Side-chain swaps in an antibody against a HicA family toxin

The starting design is an antibody Fv that sits across the strands, loops and helix of its target, a type II toxin-antitoxin system HicA family toxin from Spirochaetales. The structures and all effects on binding are a model's estimates, plausible but never measured.

Target: MPSKLTKLIQKMQSQPNNISFDELCYVLEHIGCVKHATGGSHFVFKIPNASLMLSVPKHKPVKATYIRQAFKIFSLEEKLDEED

Starting design: VH: EVKLHQSGAELVNPGASVKISCKAPGYTFTDDEMEWVKQRPGHGLEWIGEINTENGETNYNEKFKDKATFTADTSSNTAYMQLSSLTSDDSAVYYCAKDDFAYWGQGTTVTVSS VL: DIELTQSPSSMYASLGERVTITCKASQDLLNILNWFQQKPGKSPKTLIYHALWLKDGVPSRFSGSGSGQDYSLIISSLEFEDMGIYYCLQLYGDHKTFGGGTKLELK

The two are predicted to dock like this:
């Protein structure tokens, strides 16, 4: 059975307009990101000691553009290929 | 495509108040803050502040906290900025913006006469 | 408040030239910085959001780069319609701040 991480990455790929902020946090934190709350209107997900990061507005809902950016920045399709 | 429509130009006397409106599509009105920006000739863009259109919470630039007052009306999908105690320094174009400034209103020119 | 310093404040450039406009912040913005274009008599138009991401409908000759405190807007091959004033904006802080602007004129 696919892991919870793999199932959520599959959901992000197939339903990018239907991803909650908590679902996004789970995926990014489990691939190694640390969530940084700014003093303003954004969260930043950053892999320590690397240049890979994603900025996400605190606004609701999470827009599909940020889900697509996450896939590109963090190579999430490679995680799906590892499970196949 | 988010279209923001602002109220028309205002010619006002010193000491008066003016209320500028900014209407957004209903499907996005409460998704994010409404931002307000001032532009005087030769002074660039100045952030005035923002209002959370869902719960009414405001965040003002300290420079404008005694000048501007924001409100929002979810039933009409319209945000408002009131400018009080107008002086010639308040003559400017005022913009609203949404989605982290991805979409801007057309601007409202306020002219304070003598 | 976070200060943004744009350079240059104005410049002349020729058609087809590569143009670079810079924005230096007083602290790390973690890429939470946008770029705008404003033509005379018009509203600002968003070009780049979060330092790197081209807004839909913006020509591909525009790009953003940088990280930390140092950010750039690049026009790979200048076109006539690119004349105007360019601004950076930081959204990292509780209070947003704009850069002073860069006026781009045709040589």
């Amino acid at each position: 059975m696919p892991s919870k991480l793999t199932k959520l990455i599959q959901k992000m790929q197939s339903q990018p307009n239907n991803i909650s902020f908590d679902e996004l946090c789970y995926v990014l934190e489990h691939i190694g990101c640390v969530k940084h709350a700014t003093g303003g209107s954004h969260f930043v997900f950053k892999i320590p000691n690397a240049s890979l990061m994603l900025s996400v507005p605190k606004h609701k809902p999470v827009k599909a553009t940020y889900i697509r950016q996450a896939f590109k920045i963090f190579s999430l399709e490679e995680k799906l290929d590892e499970e196949d | 495509e988010v279209k923001l429509h602002q109220s028309g130009a205002e010619l006002v006397n010193p000491g008066a108040s003016v209320k500028i409106s900014c209407k957004a599509p209903g499907y996005t009105f409460t998704d994010d803050e409404m931002e307000w920006v001032k532009q005087r000739p030769g002074h660039g863009l100045e952030w005035i502040g923002e209002i959370n259109t869902e719960n009414g919470e405001t965040n003002y630039n300290e420079k404008f906290k005694d000048k501007a007052t924001f409100t929002a009306d979810t039933s009409s999908n319209t945000a408002y900025m009131q400018l009080s105690s107008l002086t010639s320094d308040d003559s400017a174009v005022y913009y609203c913006a949404k989605d982290d400034f991805a979409y801007w209103g057309q601007g409202t020119t306020v002219t304070v006469s003598s | 408040d976070i200060e943004l310093t744009q350079s240059p404040s104005s410049m002349y450039a020729s058609l087809g030239e590569r143009v670079t406009i810079t924005c230096k912040a007083s602290q790390d913005l973690l890429n939470i910085l946008n770029w705008f274009q404003q033509k005379p008599g018009k509203s600002p138009k968003t070009l780049i959001y979060h330092a790197l991401w081209l807004k839909d409908g913006v020509p591909s000759r525009f790009s953003g780069s940088g990280s930390g405190q140092d950010y750039s807007l690049i026009i790979s091959s200048l076109e006539f319609e690119d004349m105007g004033i360019y601004y950076c904006l930081q959204l990292y802080g509780d209070h947003k701040t704009f850069g002073g602007g860069t006026k781009l004129e045709l040589k």

Numbering is sequential along each chain. Antibody residues are marked VH or VL, and unmarked residues belong to the target.

VL CDR-L1 lies on strand residues H42, V44, M53 and S55, while CDR-L3 meets the loop at T38 and G40. VL Y49, VL H50 and VL W53 face the helical stretch from T65 to I73. Acidic VH residues reach H42 and the loop carrying H59, P61 and K63. Each design is built on and compared with the best so far, called the template.

1. What does VH E33P + VL L30M + VL I32L do? It is predicted to strengthen binding and becomes the template. VH P33 rests against H59 where glutamate made a hydrogen bond. Flexible VL M30 reaches H36 as well as V44 and M53, though a backbone bond to S55 goes, and VL L32 trades V44 for T38. VL Y92 gains a backbone bond to G39. Better fit may outweigh the several lost hydrogen bonds, but no single swap can be credited.

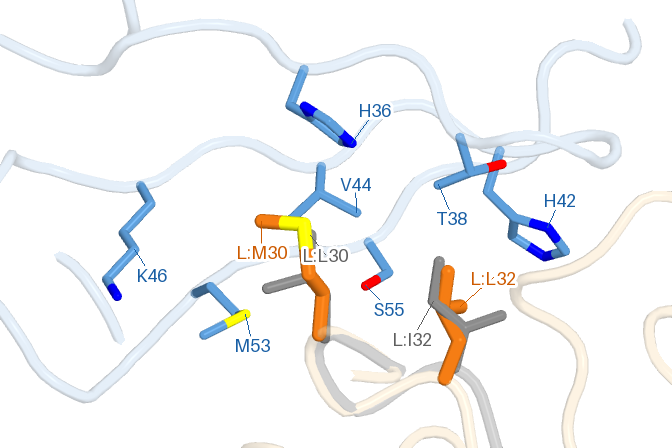
VL L30M + VL I32L near H36, T38, V44 and M53, with old side chains gray, new ones orange and target residues blue. In every panel, a dashed line is a polar contact in that particular model; the discussion ignores those that don't recur across predictions.

2. How does VH D31Q + VL L32H + VL W53A fare? It is predicted to weaken binding greatly, and the model cannot place the antibody reliably. In the template, VH D31 touches P61, VL L32 covers T38, H42 and S55, and VL W53 lies along Q69, K72 and I73. Alanine cannot replace that broad ring, and polar histidine may suit the strands poorly.

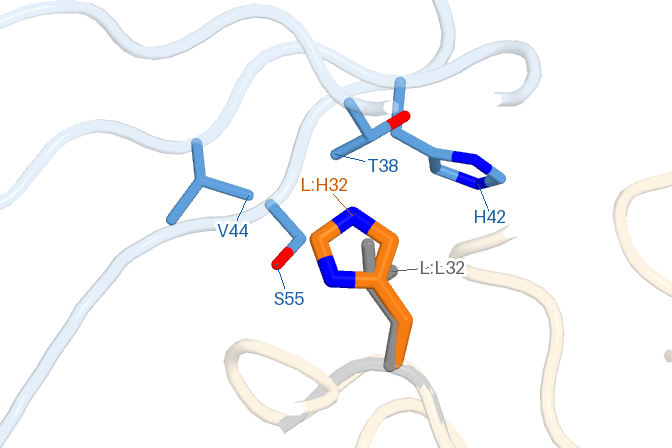
VL L32H, laid onto the earlier pose, with T38, H42, V44 and S55.

3. What comes of VH T53P + VL G93N + VL D94Y? The design is superior by the score and is the new template. VL Y94 forms a backbone hydrogen bond with G39, which the aspartate only grazed. VL 93 still just brushes the loop, and VH 53 has no lasting contact either way. Glycines leave their backbone accessible, so closer pairing of the two loops may explain the gain.

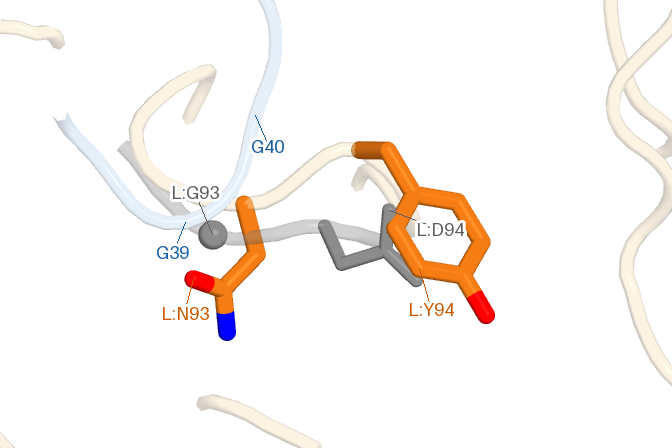
VL D94Y + VL G93N beside G39 and G40.

4. What happens with VH P33N + VL Y92K? The pair is predicted to impair binding. VH N33 adds a hydrogen bond to H59. VL K92 holds on to T38 but loses the tyrosine's bond to H36 and its backbone bonds to G39 and G40, and VL Y94 also releases G39. The aromatic ring may help hold CDR-L3 against this loop.

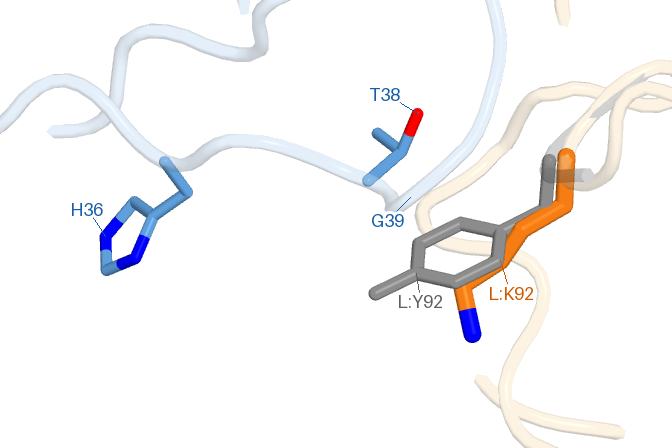
VL Y92K with H36, T38 and G39.

5. Where does VH D99N + VL H50K + VL L91N lead? The result is far inferior by the score, with no dependable docking. Neutral asparagine cannot form the salt bridge of VH D99 with K63. Lysine replaces the VL H50 ring that lay against S55 and Y66, bringing positive charge toward a lysine-rich target. VL L91 hardly reached H42, so the other two swaps are likelier causes.

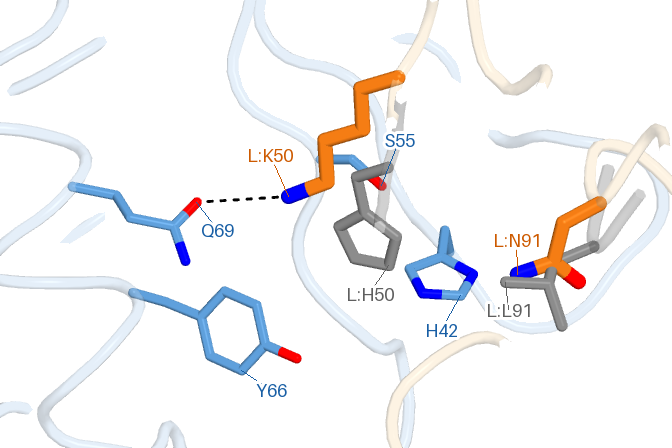
VL H50K + VL L91N with H42, S55, Y66 and Q69.

6. What is the effect of VL M30F + VL L32I? These swaps are predicted to weaken binding. VL F30 gains a backbone bond to S55 but loses H36, and VL I32 loses T38. New hydrogen bonds form from VL W53 to Q69 and from VL L91 to H42, while VL Y92 lets go of G39. The rigid ring and beta-branched isoleucine may follow this surface less well.

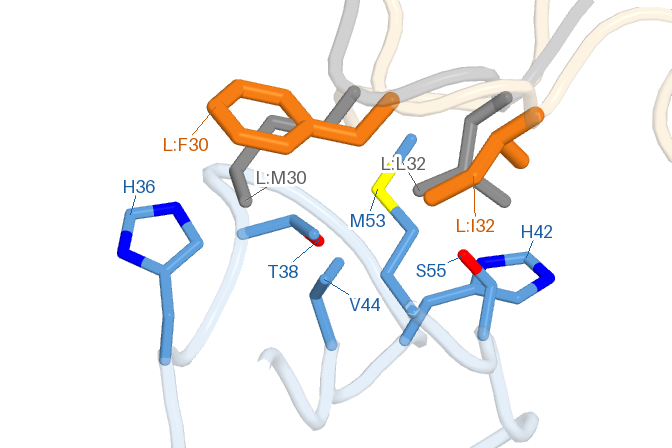
VL M30F + VL L32I with H36, T38, V44 and S55.

7. Does VL N31Y + VL L52V + VL Y94M make a difference? Predicted binding is about unchanged, so the template stays. VL Y31 touches M53 as asparagine did, and VL 52 goes from marginal contact to none that lasts. VL M94 keeps the G39 backbone bond and adds contact with G40, while VL L32 loses T38. That bond evidently does not require tyrosine.

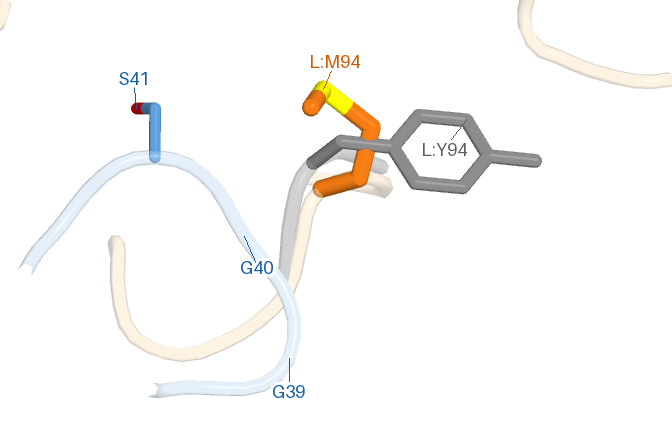
VL Y94M beside G39, G40 and S41.

8. What about VL L91D + VL Y92D + VL N93S? It is predicted to impair binding severely, and the docking becomes uncertain. The other two residues were peripheral, but VL Y92 engaged H36, T38, G39 and G40. Removing its ring and placing two carboxylates by a largely uncharged loop probably disrupts CDR-L3.

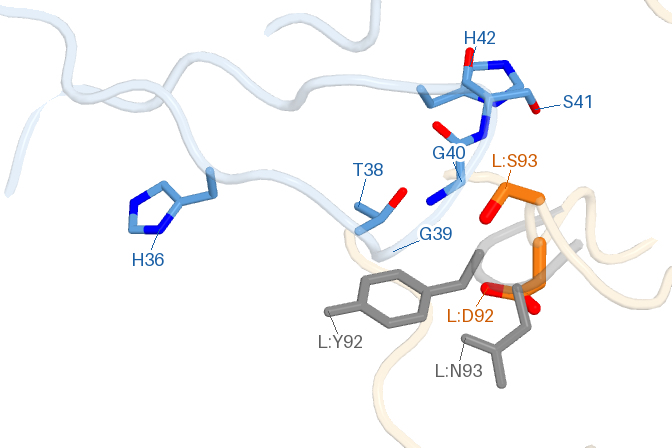
VL Y92D + VL N93S with H36, T38, G39 and G40.

9. How does VH D32Q + VL Y49V + VL H50F compare? By the score it is much inferior. VH Q32 loses the aspartate's salt bridge with K63. Short, nonpolar VL V49 cannot make the tyrosine's hydrogen bonds to T65 and Q69. VL F50 keeps S55 and Y66 and adds H42, so the lost polar anchors seem the likelier cause.

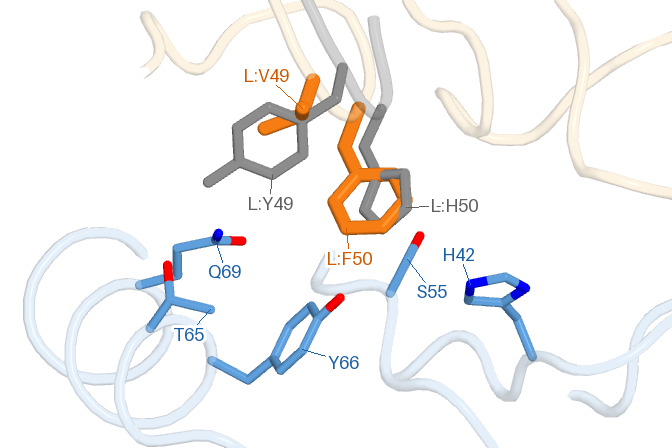
VL H50F + VL Y49V with S55, T65, Y66 and Q69.

10. What follows from VL W53Y + VL Y94W? The design is predicted to weaken binding sharply. VL Y53 touches only I73, whereas tryptophan also spanned Q69 and K72. VL W94 retains the G39 bond and adds contact with G40. This points to the smaller ring on the helix, although bulk at VL 94 could contribute.

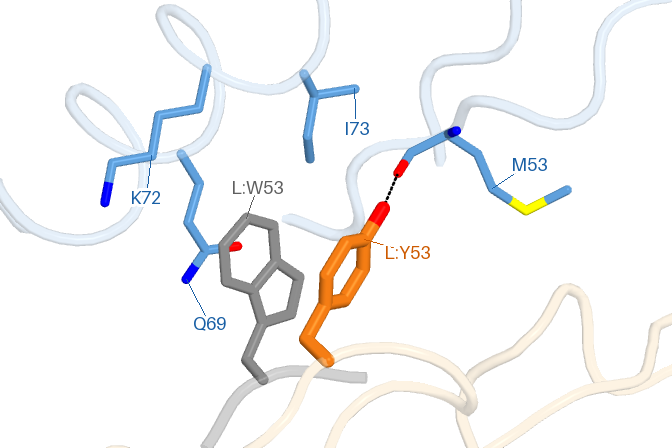
VL W53Y with Q69, K72 and I73.

11. What does VH D31L + VH P33N + VH D99S bring? It is inferior by the score. VH L31 only skims the loop where aspartate rested on P61. VH N33 exchanges the proline's close contact with H59 for a hydrogen bond, and VH S99 reduces the K63 salt bridge to a hydrogen bond. Removing two acids beside a basic loop plausibly costs attraction.

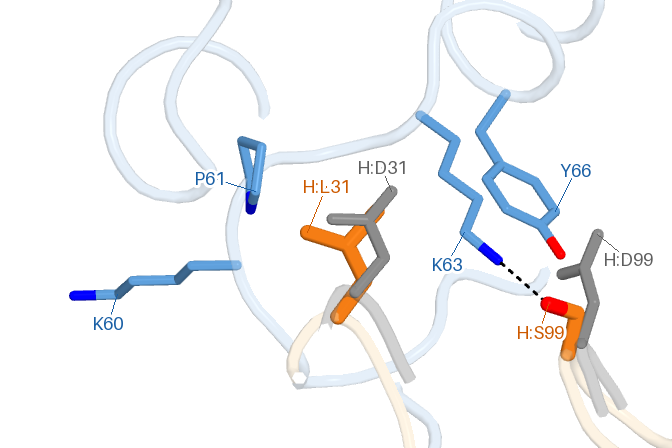
VH D31L + VH D99S with K60, P61 and K63.

12. And VH P33L + VL M30F + VL L32I? This combination is predicted to impair binding. VH L33 lies against H59 as proline did. As in design 6, VL F30 loses H36, VL I32 loses T38 and VL Y92 loses its G39 bond. Added hydrogen bonds to S55 and Q69 apparently fail to compensate, which again implicates the VL pair.

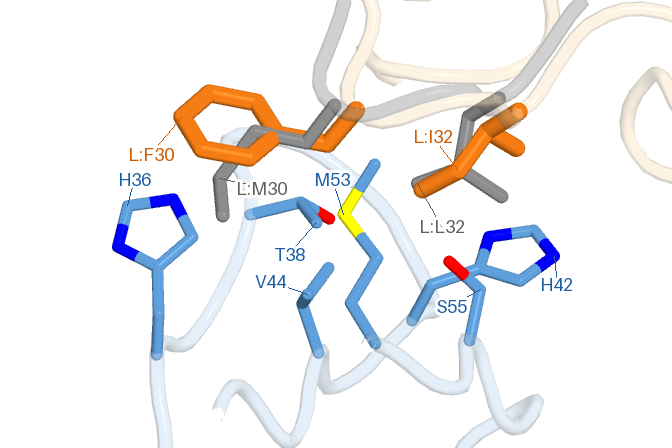
VL M30F + VL L32I with H36, T38, H42 and M53.

13. What results from VH D100Q + VL W53L + VL L91H? It is predicted to weaken binding greatly, and the antibody shifts. VH Q100 hydrogen-bonds to S55 instead of H42, while VL L53 and VL H91 make no lasting contact. VH D32 and VH D99 lose their K63 salt bridges, though VH E54 gains one. Losing the helix contact and the H42 bond together may let the antibody slide.

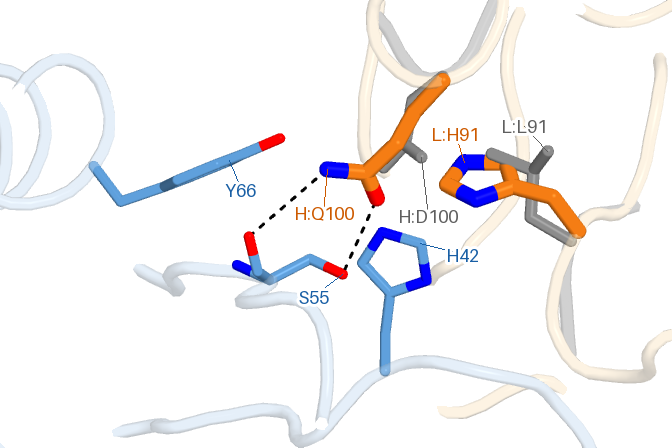
VH D100Q + VL L91H, with the old binder laid onto the new pose, near H42, S55 and Y66.

14. How does VH D100S + VL Y94A turn out? The score rates it inferior. Shorter, neutral VH S100 loses the aspartate's hydrogen bond to H42 and scarcely reaches it. VL A94 keeps the G39 backbone bond, although VL Y92 loses its bond to T38. The missing carboxylate is a likely cause, but the alanine may share the cost.

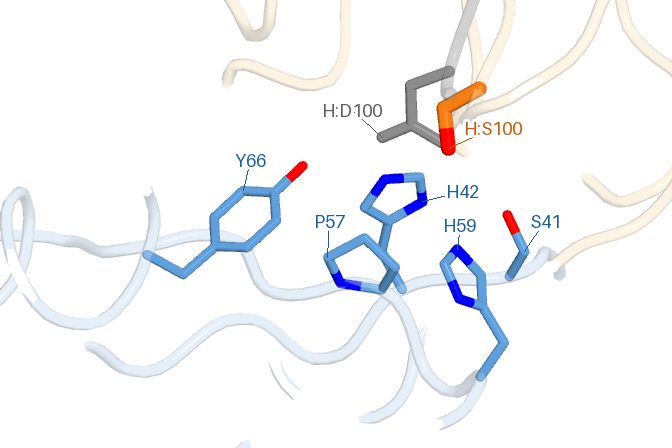
VH D100S with H42, P57 and H59.

15. What does VH A102G + VL H95P change? It is predicted to improve binding and takes over as template. Neither position has lasting target contact, before or after. Elsewhere, VH D32 settles against K63, VL L91 meets H42 and VL N93 bonds to the G39 backbone, while VL L32 loses T38 and VL Y92 its G39 bond. Flexible glycine and rigid proline may reshape their loops, but the contacts leave the cause open.

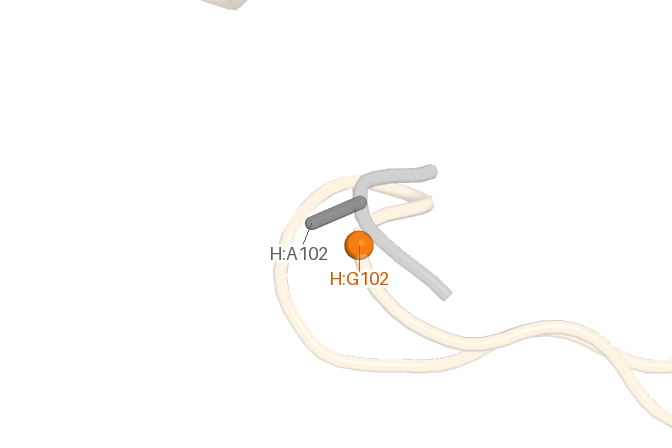
VH A102G, with no target residue close enough to be drawn.

16. Where does VH D32L + VH D99S + VL W53N leave things? The design is far inferior by the score. Both original salt bridges to K63 vanish, with VH L32 touching P57 instead and VH S99 out of steady contact. VL N53 leaves the helix, and neighboring contacts with Q69 and Y66 go too. VH D31 picks up a K63 salt bridge, apparently too little to offset these losses.

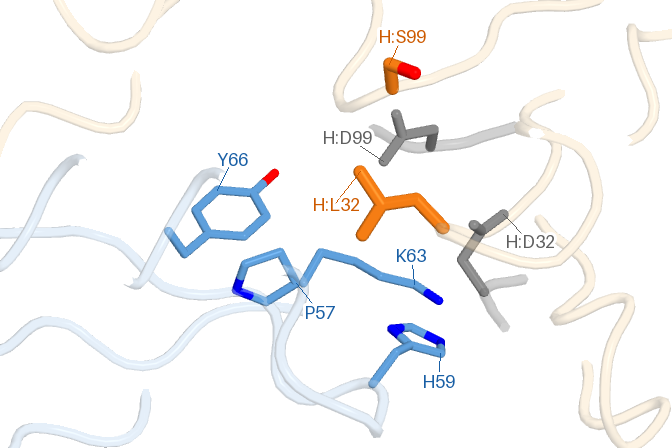
VH D32L + VH D99S with P57, H59 and K63.

17. What is the outcome of VH D31I + VL W53H? The pair is predicted to weaken binding. VH I31 keeps P61 and the backbone bond to H59, and also touches K63. VL H53 retains Q69 but loses K72 and I73. Reduced helix coverage is the likelier cost, though the lost negative charge may matter too.

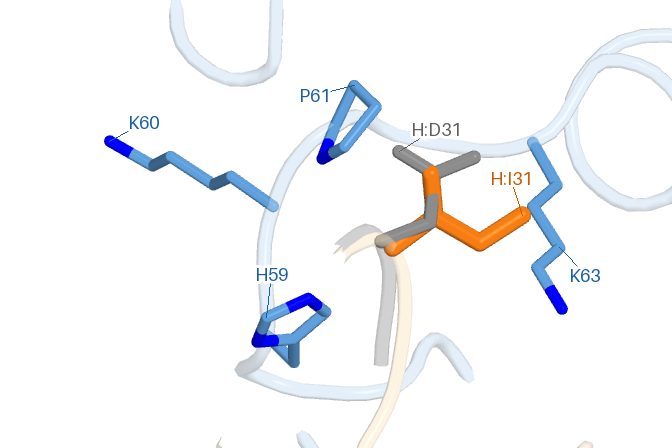
VH D31I with H59, P61 and K63.

18. How does VL N31D + VL L32S perform? It is predicted to impair binding heavily. VL D31 still touches M53, now setting a charge against a nonpolar side chain. Small, polar VL S32 gives up the leucine's close fit on H42 and S55. VL L91 loses H42 and VL Y49 its bond to Q69, suggesting that the neighbors loosen too.

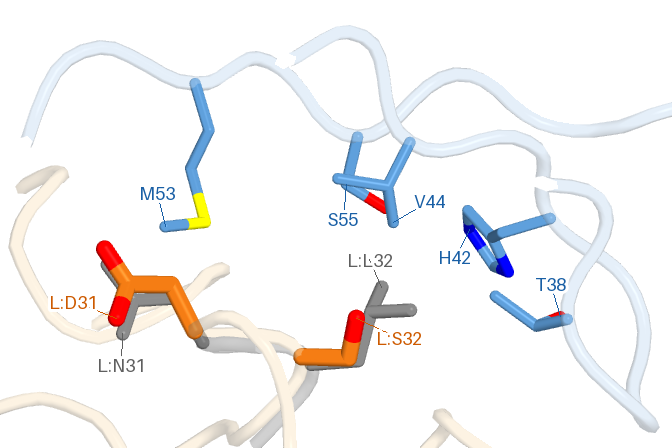
VL L32S + VL N31D with H42, M53 and S55.

Design 15 is the best overall, far superior to the start by the score and with a confidently modelled interface. It carries VH E33P + T53P + A102G and VL L30M + I32L + G93N + D94Y + H95P.

Final design: VH: EVKLHQSGAELVNPGASVKISCKAPGYTFTDDPMEWVKQRPGHGLEWIGEINPENGETNYNEKFKDKATFTADTSSNTAYMQLSSLTSDDSAVYYCAKDDFGYWGQGTTVTVSS VL: DIELTQSPSSMYASLGERVTITCKASQDLMNLLNWFQQKPGKSPKTLIYHALWLKDGVPSRFSGSGSGQDYSLIISSLEFEDMGIYYCLQLYNYPKTFGGGTKLELK

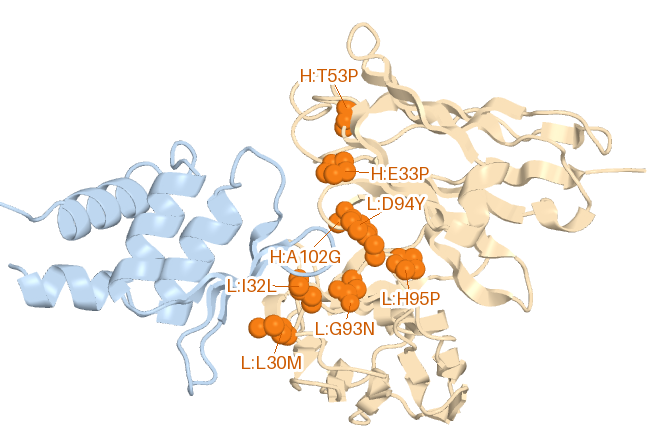
The final complex, with the target pale blue, the binder pale orange and side chains that differ from the start as orange spheres.

What does this target want from a binder? Every swap came with others, so the preferences are inferred. The predictions favor acids at VH 32 and VH 99 for K63, aspartate at VH 100 for H42 and proline at VH 33 against H59. On the helix, they favor the broad tryptophan at VL 53, a hydrogen-bonding tyrosine at VL 49 and a ring at VL 50. On the strands, they favor methionine at VL 30, an uncharged VL 31 and leucine at VL 32. The glycine loop suits backbone pairing with CDR-L3, supported by tyrosine at VL 92 and perhaps proline at VL 95, with more latitude at VL 94.

The predictions disfavor shrinking VL W53, neutralizing the VH aspartates, replacing VL Y92 with a charged residue, making VL 32 polar, and giving up close fit for an extra hydrogen bond.